Biochemist: The target is D-ribose pyranase, with this sequence: MQRNGIIHSGLAGLIAGLRHTDTFVISDAGLPLAPGTPVVDLGYRYGQAPFLDVVQTVLDEIVVEHSWVTDKIREVNPAVHTGLRSFGLDPEPIDHDEFKARVRDVKFAVRTGEDTFYANVLLRAGVPFTP

The starting minibinder is: SFEEAWESPLGRRLQARLARARREARRLPPDGAVDPDSEDIREAAALLEQLVREGALAPAVFNRRMRGLPGMPKVILALQQQMN

The predicted pose of the binder on its target:
Amino acid sequence: MQRNGIIHSGLAGLIAGLRHTDTFVISDAGLPLAPGTPVVDLGYRYGQAPFLDVVQTVLDEIVVEHSWVTDKIREVNPAVHTGLRSFGLDPEPIDHDEFKARVRDVKFAVRTGEDTFYANVLLRAGVPFTP
Amino acid sequence: SFEEAWESPLGRRLQARLARARREARRLPPDGAVDPDSEDIREAAALLEQLVREGALAPAVFNRRMRGLPGMPKVILALQQQMN
């Protein structure tokens, strides 16, 4: 049994499969996803699992070299935006249409039960060692 | 305040759209979904974003007050889908 960290076997497997520059999204309950996107659905009731808890858990397991949020998050959901920054991410805000376009190409999605708005972060896997 | 924004002309329009969407949501089977492209959802999303951008309505207060109303979680999901 794992000492700590991710115990959801499907999520652990997808995380272990990430290679340098692979992208994935951690989403709120309502983010539309392209057909065929592999999804780990962690939403078991409205508001749960909370977005920031899931993000924190994933960041404890992997190196992320870049992250993005929709530019709309800063005005509409500043609490979640601040929470992401508190993890040391500093996600790049990008145009919302561009954000949605990139979400269509992710390797997989981790859906949370988060019922606040624009609580979505796009992550690109890095390596544990950089120049 | 939230009450001032909620009872403003824009707030009352938002309330009307949400009330209609909530009534529809309450008639849905447990696995049914509110249409994110319906007129009520499109208009509610636009009004909500306008009120938030103007500083008139705090998003956290909106979510807290709406989350507990029957049918409203399905409306919120549709708003999330429309806004995304």

Every structure here, and every verdict on whether binding improves, weakens or holds steady, is computed rather than measured.

In the first trial, binder Asn84, in a loop at the chain's end, rests against target Leu31 and Pro32 and hydrogen-bonds to Asn120. Would you expect Asn84→Glu to loosen the binder's hold?

Structural biologist: No, the predicted hold tightens greatly, and this becomes the baseline. Glu84 still bonds to target Asn120, adds hydrogen bonds to the backbone of Leu31 and Tyr118, and bonds to His96 through its own backbone. Backbone amides are good partners for a carboxylate, which probably outweighs the nearby negative charge of target Asp28 and a lost salt bridge between binder Arg53 and target Glu75.

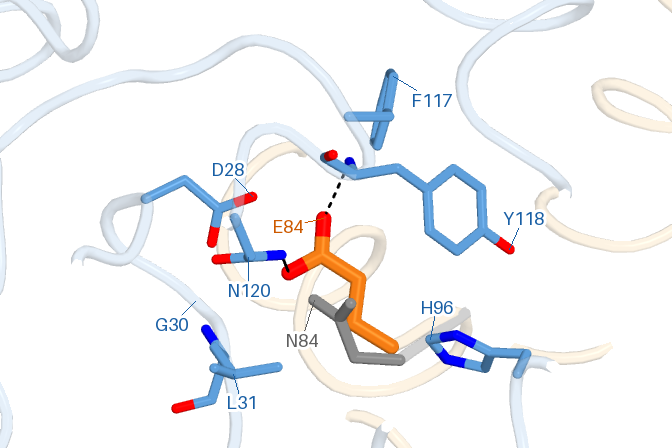
Asn84→Glu, with the old side chain gray, the new one orange, and target residues including Leu31, His96 and Tyr118 blue. In every panel, a dashed line is a polar contact in that particular model; only those that persist from model to model count as bonds in the text.

Biochemist: Binder Asn63, in helix 4, hydrogen-bonds to the backbone of target Asp115 and touches Thr116. How should Asn63→Ser rank against the baseline?

Structural biologist: Above it in predicted binding, so the swap is kept. Serine preserves the hydrogen bond and settles against Asp115. Elsewhere, binder Pro59 shifts from target Val76 to Asn77, and binder Glu49 loses its salt bridge to target Lys72. A smaller polar side chain may fit this target loop more comfortably.

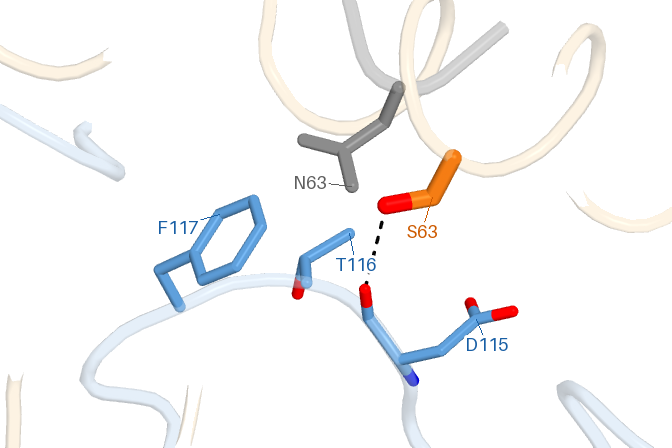
Asn63→Ser beside target Asp115, Thr116 and Phe117.

Biochemist: Binder Ile76, in helix 5, leans on target Asp115. Does Ile76→Met outperform the baseline?

Structural biologist: No, it is predicted to underperform, so isoleucine stays. Methionine reaches target Tyr46 and Phe117, but binder Glu49 loses its hydrogen bond and packing with target Tyr118, while regaining the Lys72 bridge. The longer side chain may nudge the rest of the interface out of place.

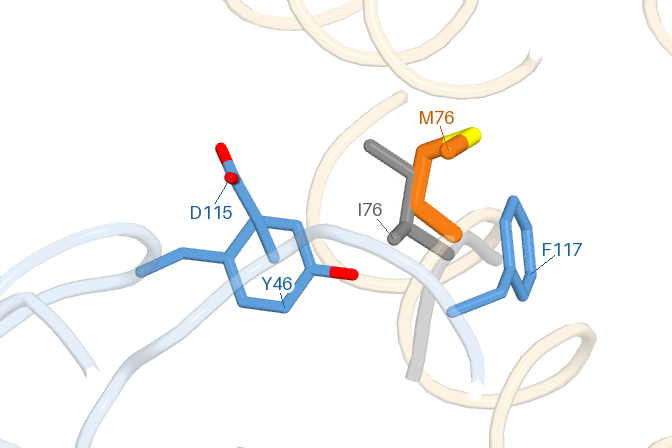
Ile76→Met beside target Tyr46, Asp115 and Phe117.

Biochemist: Binder Val52, in helix 3, touches target Val76. Suppose someone swaps in Val52→Met. Would that be an upgrade?

Structural biologist: Yes, a predicted upgrade, and it joins the baseline. Methionine touches both Val76 and Phe117 of the target, and binder Glu49 recovers its salt bridge with target Lys72. The extra reach likely covers more of this hydrophobic patch.

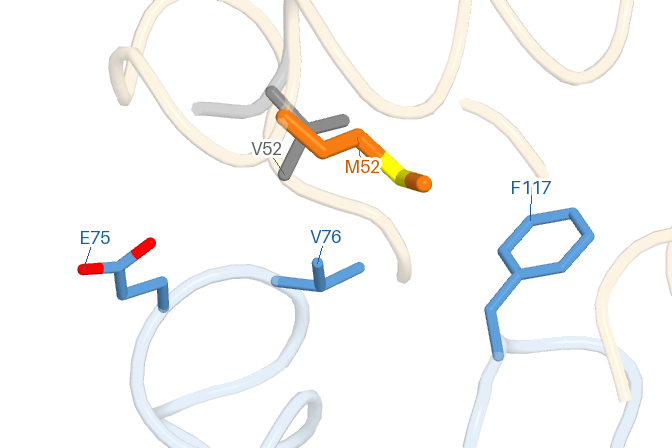
Val52→Met beside target Glu75, Val76 and Phe117.

Biochemist: Binder Glu84 hydrogen-bonds with target Leu31, His96 and Tyr118. Could you say whether the binder attaches better after Glu84→Tyr?

Structural biologist: No, it is expected to attach less well. Tyrosine lies against target Leu31, Pro32, His96 and Lys100, but those hydrogen bonds disappear, as does the one from binder Met83 to target His96. Broad contact seems a poor substitute for polar anchoring here.

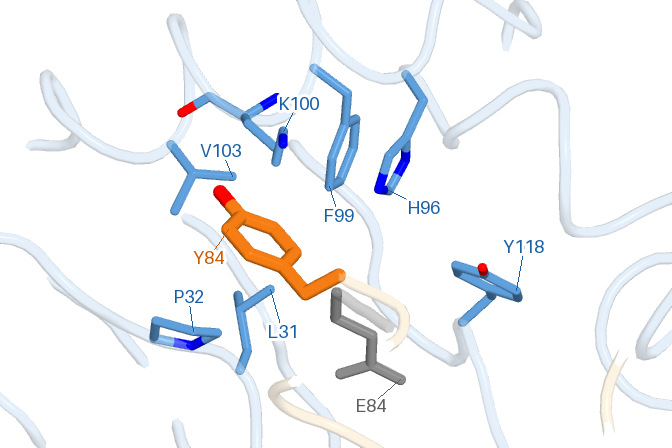
Glu84→Tyr among target Leu31, Pro32, His96 and Lys100.

Biochemist: Binder Ala60, in helix 4, only grazes target Thr116. Would you expect Ala60→Gly to loosen the hold?

Structural biologist: No, the computed hold is about the same, and alanine stays. Glycine has equally little contact with Thr116, so the methyl group probably contributes little at this edge.

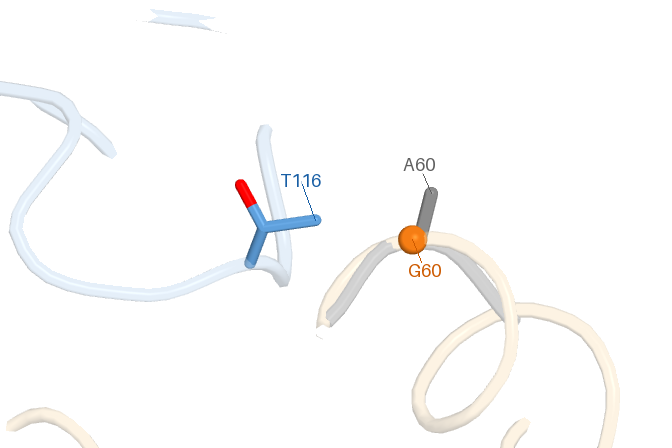
Ala60→Gly near target Thr116.

Biochemist: Binder Leu48, in helix 3, sits against target Phe117. Where should Leu48→Arg rank?

Structural biologist: Far below the baseline in predicted binding. No reliable bound arrangement emerges, so there are no new contacts to describe. A plausible cause is the cost of burying a charge where leucine offers the aromatic ring a nonpolar surface.

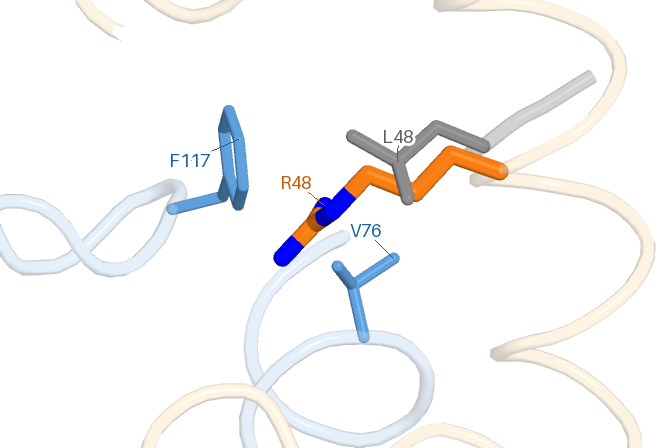
Leu48→Arg with target Val76 and Phe117.

Biochemist: Binder Gln80, in helix 5, hydrogen-bonds to the backbone of target Gly30, Glu114 and Thr116, and nestles against Gly30, Asp115 and Phe117. Does Gln80→Asp outperform the baseline?

Structural biologist: No, it underperforms badly in the prediction, which cannot place the binder with any certainty. Aspartate is shorter and lacks glutamine's hydrogen-bond-donating amide. It probably cannot link those target loops, and it would bring negative charge to an already acidic region.

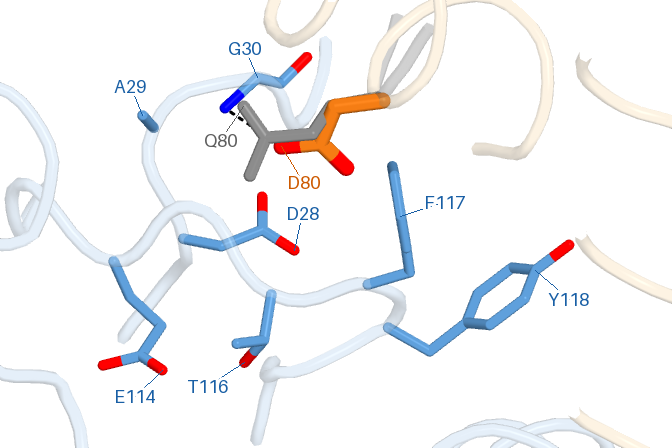
Gln80→Asp with target Gly30, Glu114, Thr116 and Phe117.

Biochemist: Gln80→Gly removes that same loop-linking side chain altogether. Does the binder then attach better than the baseline?

Structural biologist: No, its modelled attachment is far weaker. Glycine scarcely reaches target Gly30 and Phe117, and glutamine's hydrogen bonds are gone. Because this swap adds no charge, it suggests that the glutamine itself matters, although glycine may also destabilize the helix.

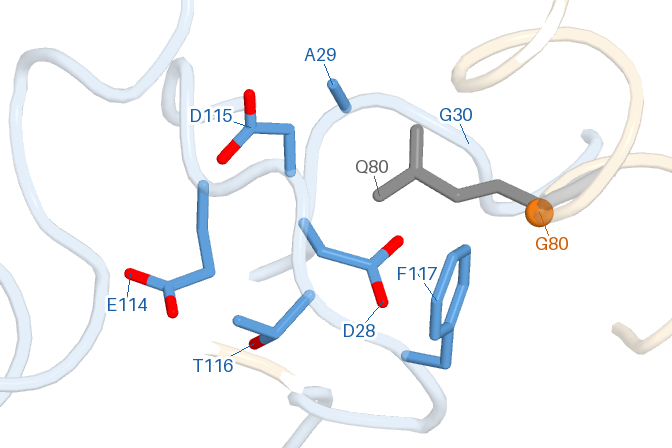
Gln80→Gly with target Gly30, Glu114, Thr116 and Phe117.

Biochemist: Binder Pro59, in helix 4, touches target Asn77 and Thr116. Suppose someone makes Pro59→Tyr. Is that an upgrade?

Structural biologist: No, a large predicted downgrade. The complex is too uncertain for contacts to explain it. Perhaps the bulky ring cannot fit where the compact proline sits.

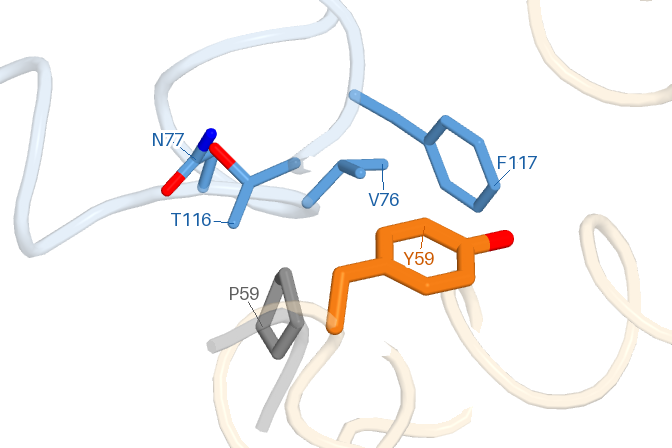
Pro59→Tyr with target Val76, Asn77 and Thr116.

Biochemist: Back at binder Leu48, against target Phe117, would you expect Leu48→Lys to loosen the hold?

Structural biologist: Yes, the predicted hold loosens sharply, again without a trustworthy placement. Lysine and arginine both have long hydrocarbon stems, yet neither replaces leucine, which suggests that this spot rejects a positively charged tip.

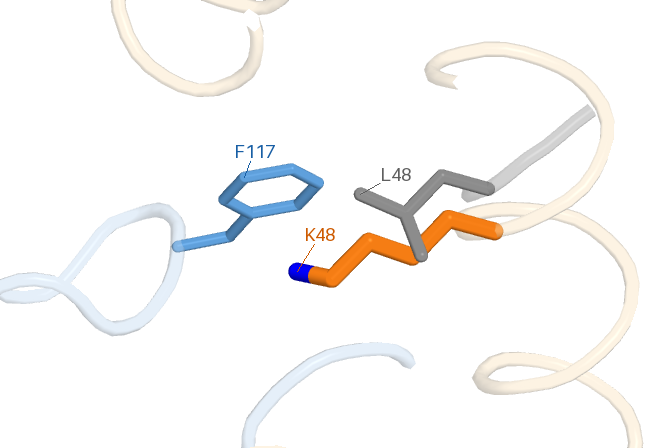
Leu48→Lys with target Phe117.

Biochemist: Binder Glu84 bonds to the target backbone at Leu31 and Tyr118, close to Asp28. How should Glu84→Asn, restoring the starting residue, rank?

Structural biologist: Below the baseline in computed binding. Asparagine returns to touching target Leu31 and Pro32 and bonding to Asn120, without the backbone bonds. This supports the idea that those bonds are worth the like charge nearby.

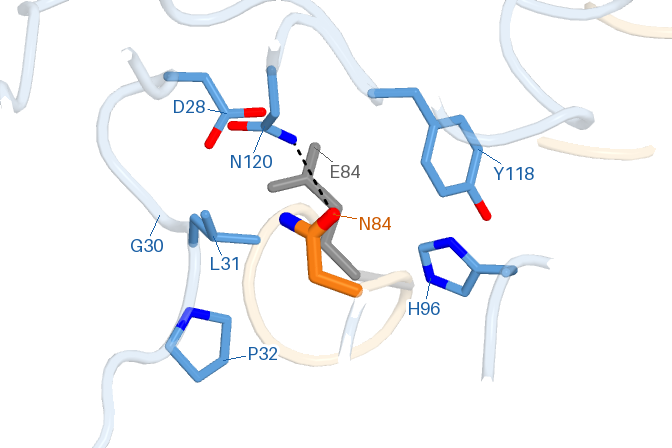
Glu84→Asn among target Leu31, Pro32, Tyr118 and Asn120.

Biochemist: Binder Arg67, in helix 4, lies against target Tyr46 and forms a salt bridge with Asp115. Does Arg67→Pro outperform the baseline?

Structural biologist: No, it is predicted to underperform by a wide margin. Proline makes neither interaction and only brushes target Asp115, which also loses its packing with binder Ile76 and Gln80. Lacking a backbone amide hydrogen, proline may distort the helix as well.

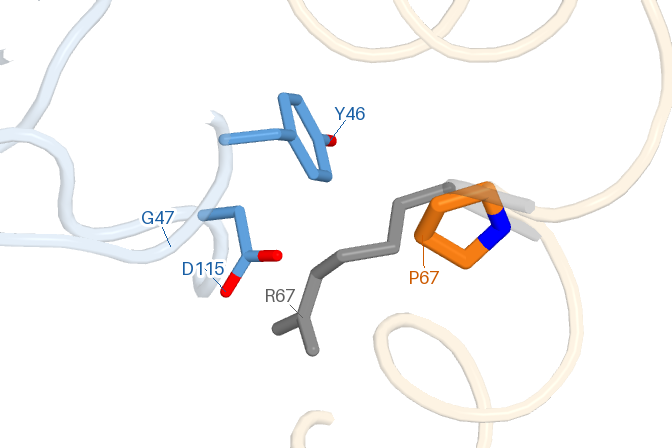
Arg67→Pro near target Tyr46, Gly47 and Asp115.

Biochemist: Binder Ile76 still rests on target Asp115. Could you say whether the binder attaches better after Ile76→Thr?

Structural biologist: No, it is expected to attach about as before, so isoleucine remains. Threonine only skims target Asp115 and Phe117, while binder Leu79 gains contact with Phe117. Taken with methionine, this suggests that a compact, beta-branched shape matters more here than extensive contact.

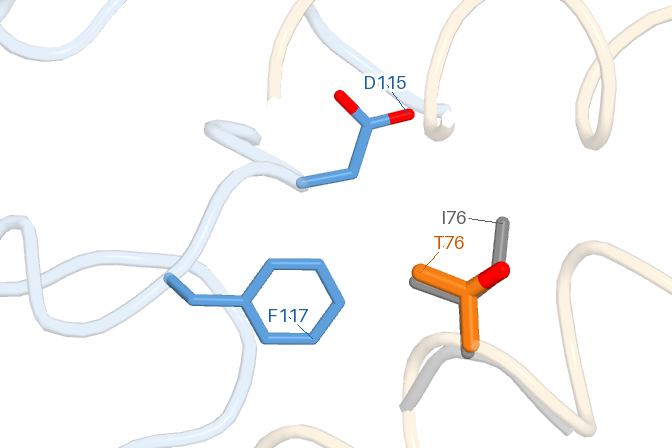
Ile76→Thr near target Asp115 and Phe117.

Biochemist: Binder Ser63 touches target Asp115 and hydrogen-bonds to its backbone. Would swapping in Ser63→Arg be an upgrade?

Structural biologist: No, a predicted downgrade. Arg63 forms a salt bridge with target Asp115 and touches Thr116, but the backbone bond goes, and binder Arg67 loses its own bridge to Asp115. The new arginine appears to displace an existing partner.

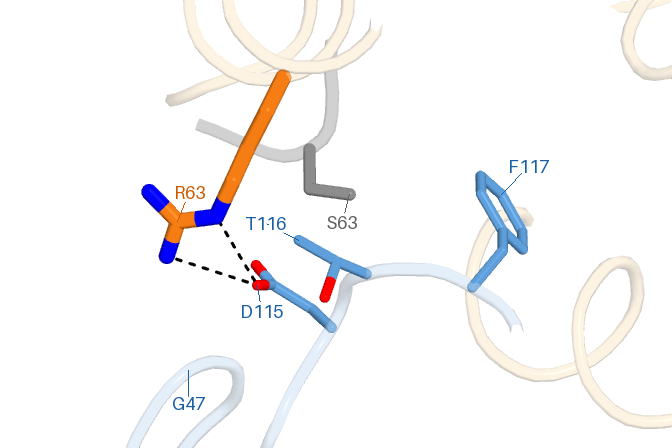
Ser63→Arg beside target Asp115 and Thr116.

Biochemist: With that same serine bonded to the backbone of target Asp115, would you expect Ser63→Asp to loosen the hold?

Structural biologist: Yes, the modelled hold is much looser. Aspartate loses the bond and makes only faint contact with target Thr116, while binder Met52 comes away from target Phe117. Repulsion from Asp115 is a likely cause, along with the loss of serine's hydrogen-bond donor.

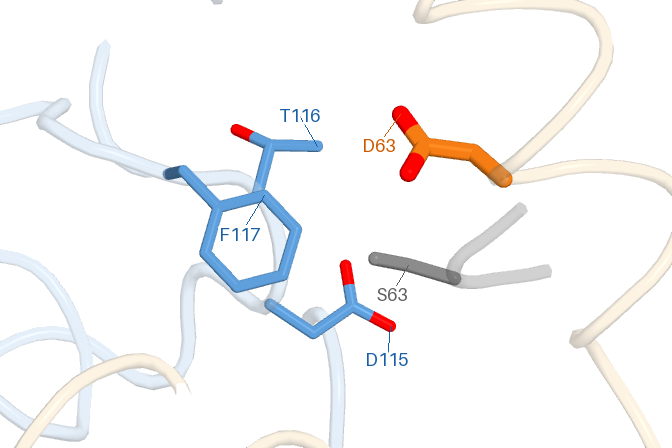
Ser63→Asp beside target Asp115, Thr116 and Phe117.

Biochemist: Binder Met52 spans target Val76 and Phe117. How should Met52→Phe rank against the baseline?

Structural biologist: About level in predicted binding, so methionine stays. Phenylalanine touches the same target residues. What seems to count is a hydrophobic side chain that reaches farther than valine, whether aromatic or not.

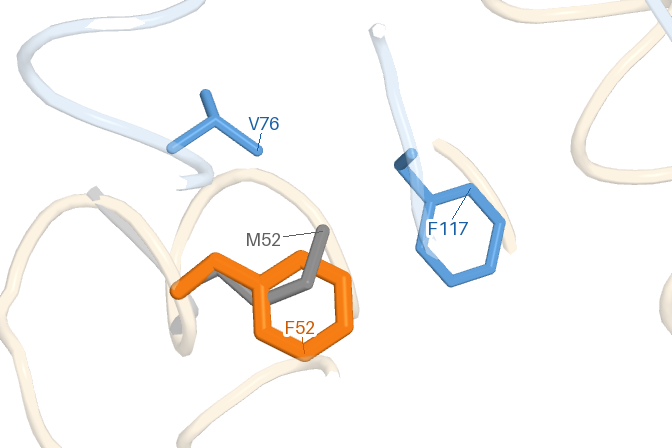
Met52→Phe beside target Val76 and Phe117.

Biochemist: Binder Arg67 pairs with target Asp115 and touches Tyr46. Does Arg67→His outperform the baseline?

Structural biologist: No, it underperforms in the prediction. Histidine touches both residues and hydrogen-bonds to Asp115, but the salt bridge is gone, and binder Ile76 and Gln80 no longer press against that aspartate. As with proline, losing arginine's charge and reach is probably costly.

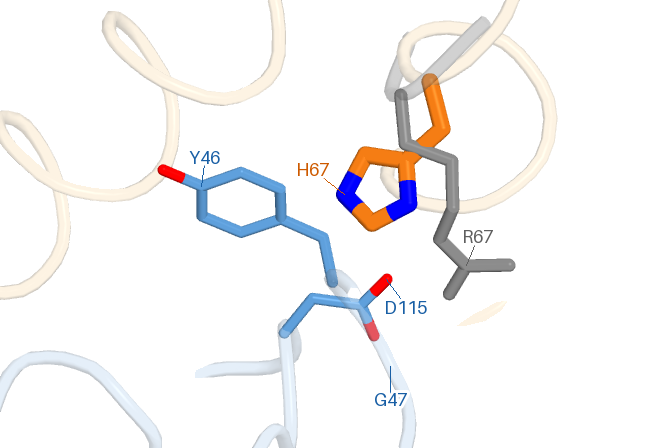
Arg67→His near target Tyr46, Gly47 and Asp115.

Biochemist: Which design comes out best overall?

Structural biologist: The one carrying Asn84→Glu, Asn63→Ser and Val52→Met. It is predicted to bind far better than the start, with a confidently modelled interface.

Its sequence is: SFEEAWESPLGRRLQARLARARREARRLPPDGAVDPDSEDIREAAALLEQLMREGALAPAVFSRRMRGLPGMPKVILALQQQME

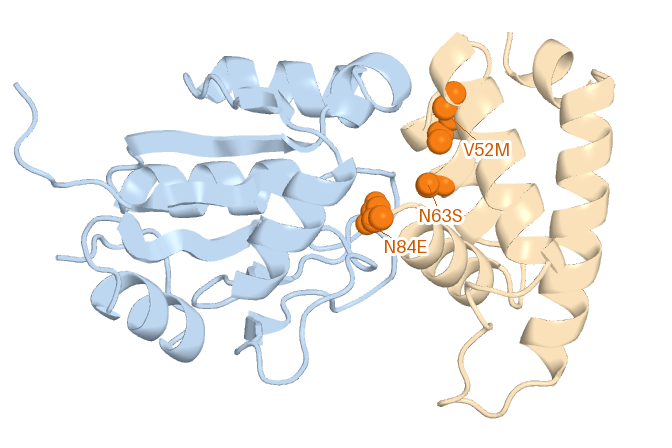
The whole final complex, with the target pale blue, the binder pale orange, and side chains that differ from the start as orange spheres.

Biochemist: What does this target want from a binder?

Structural biologist: The predictions favor hydrophobic cover for target Phe117, combined with hydrogen bonds to the backbone of the target's loops. For the cover, they favor leucine at binder position 48 and a long nonpolar side chain, methionine or phenylalanine, at 52. Binder Phe62 and Met83 also touch that ring, though no trial tests them.

On the binder's polar side, they favor glutamine at 80 to link target Gly30, Glu114 and Thr116, and glutamate at 84 to engage target Leu31 and Tyr118. Target Asp115 is best served by a small serine at binder position 63 for its backbone and arginine at 67 for its charge. The binder is more tolerant at 60, which accepts glycine, and at 76, which accepts threonine.

In the binder, the predictions disfavor positive charge at 48, either charge at 63, aspartate or glycine at 80, tyrosine at 59, tyrosine or asparagine at 84, methionine at 76, and proline or histidine at 67. They also suggest weighing each new contact against what it displaces, since a new salt bridge or broader packing can come with weaker predicted binding.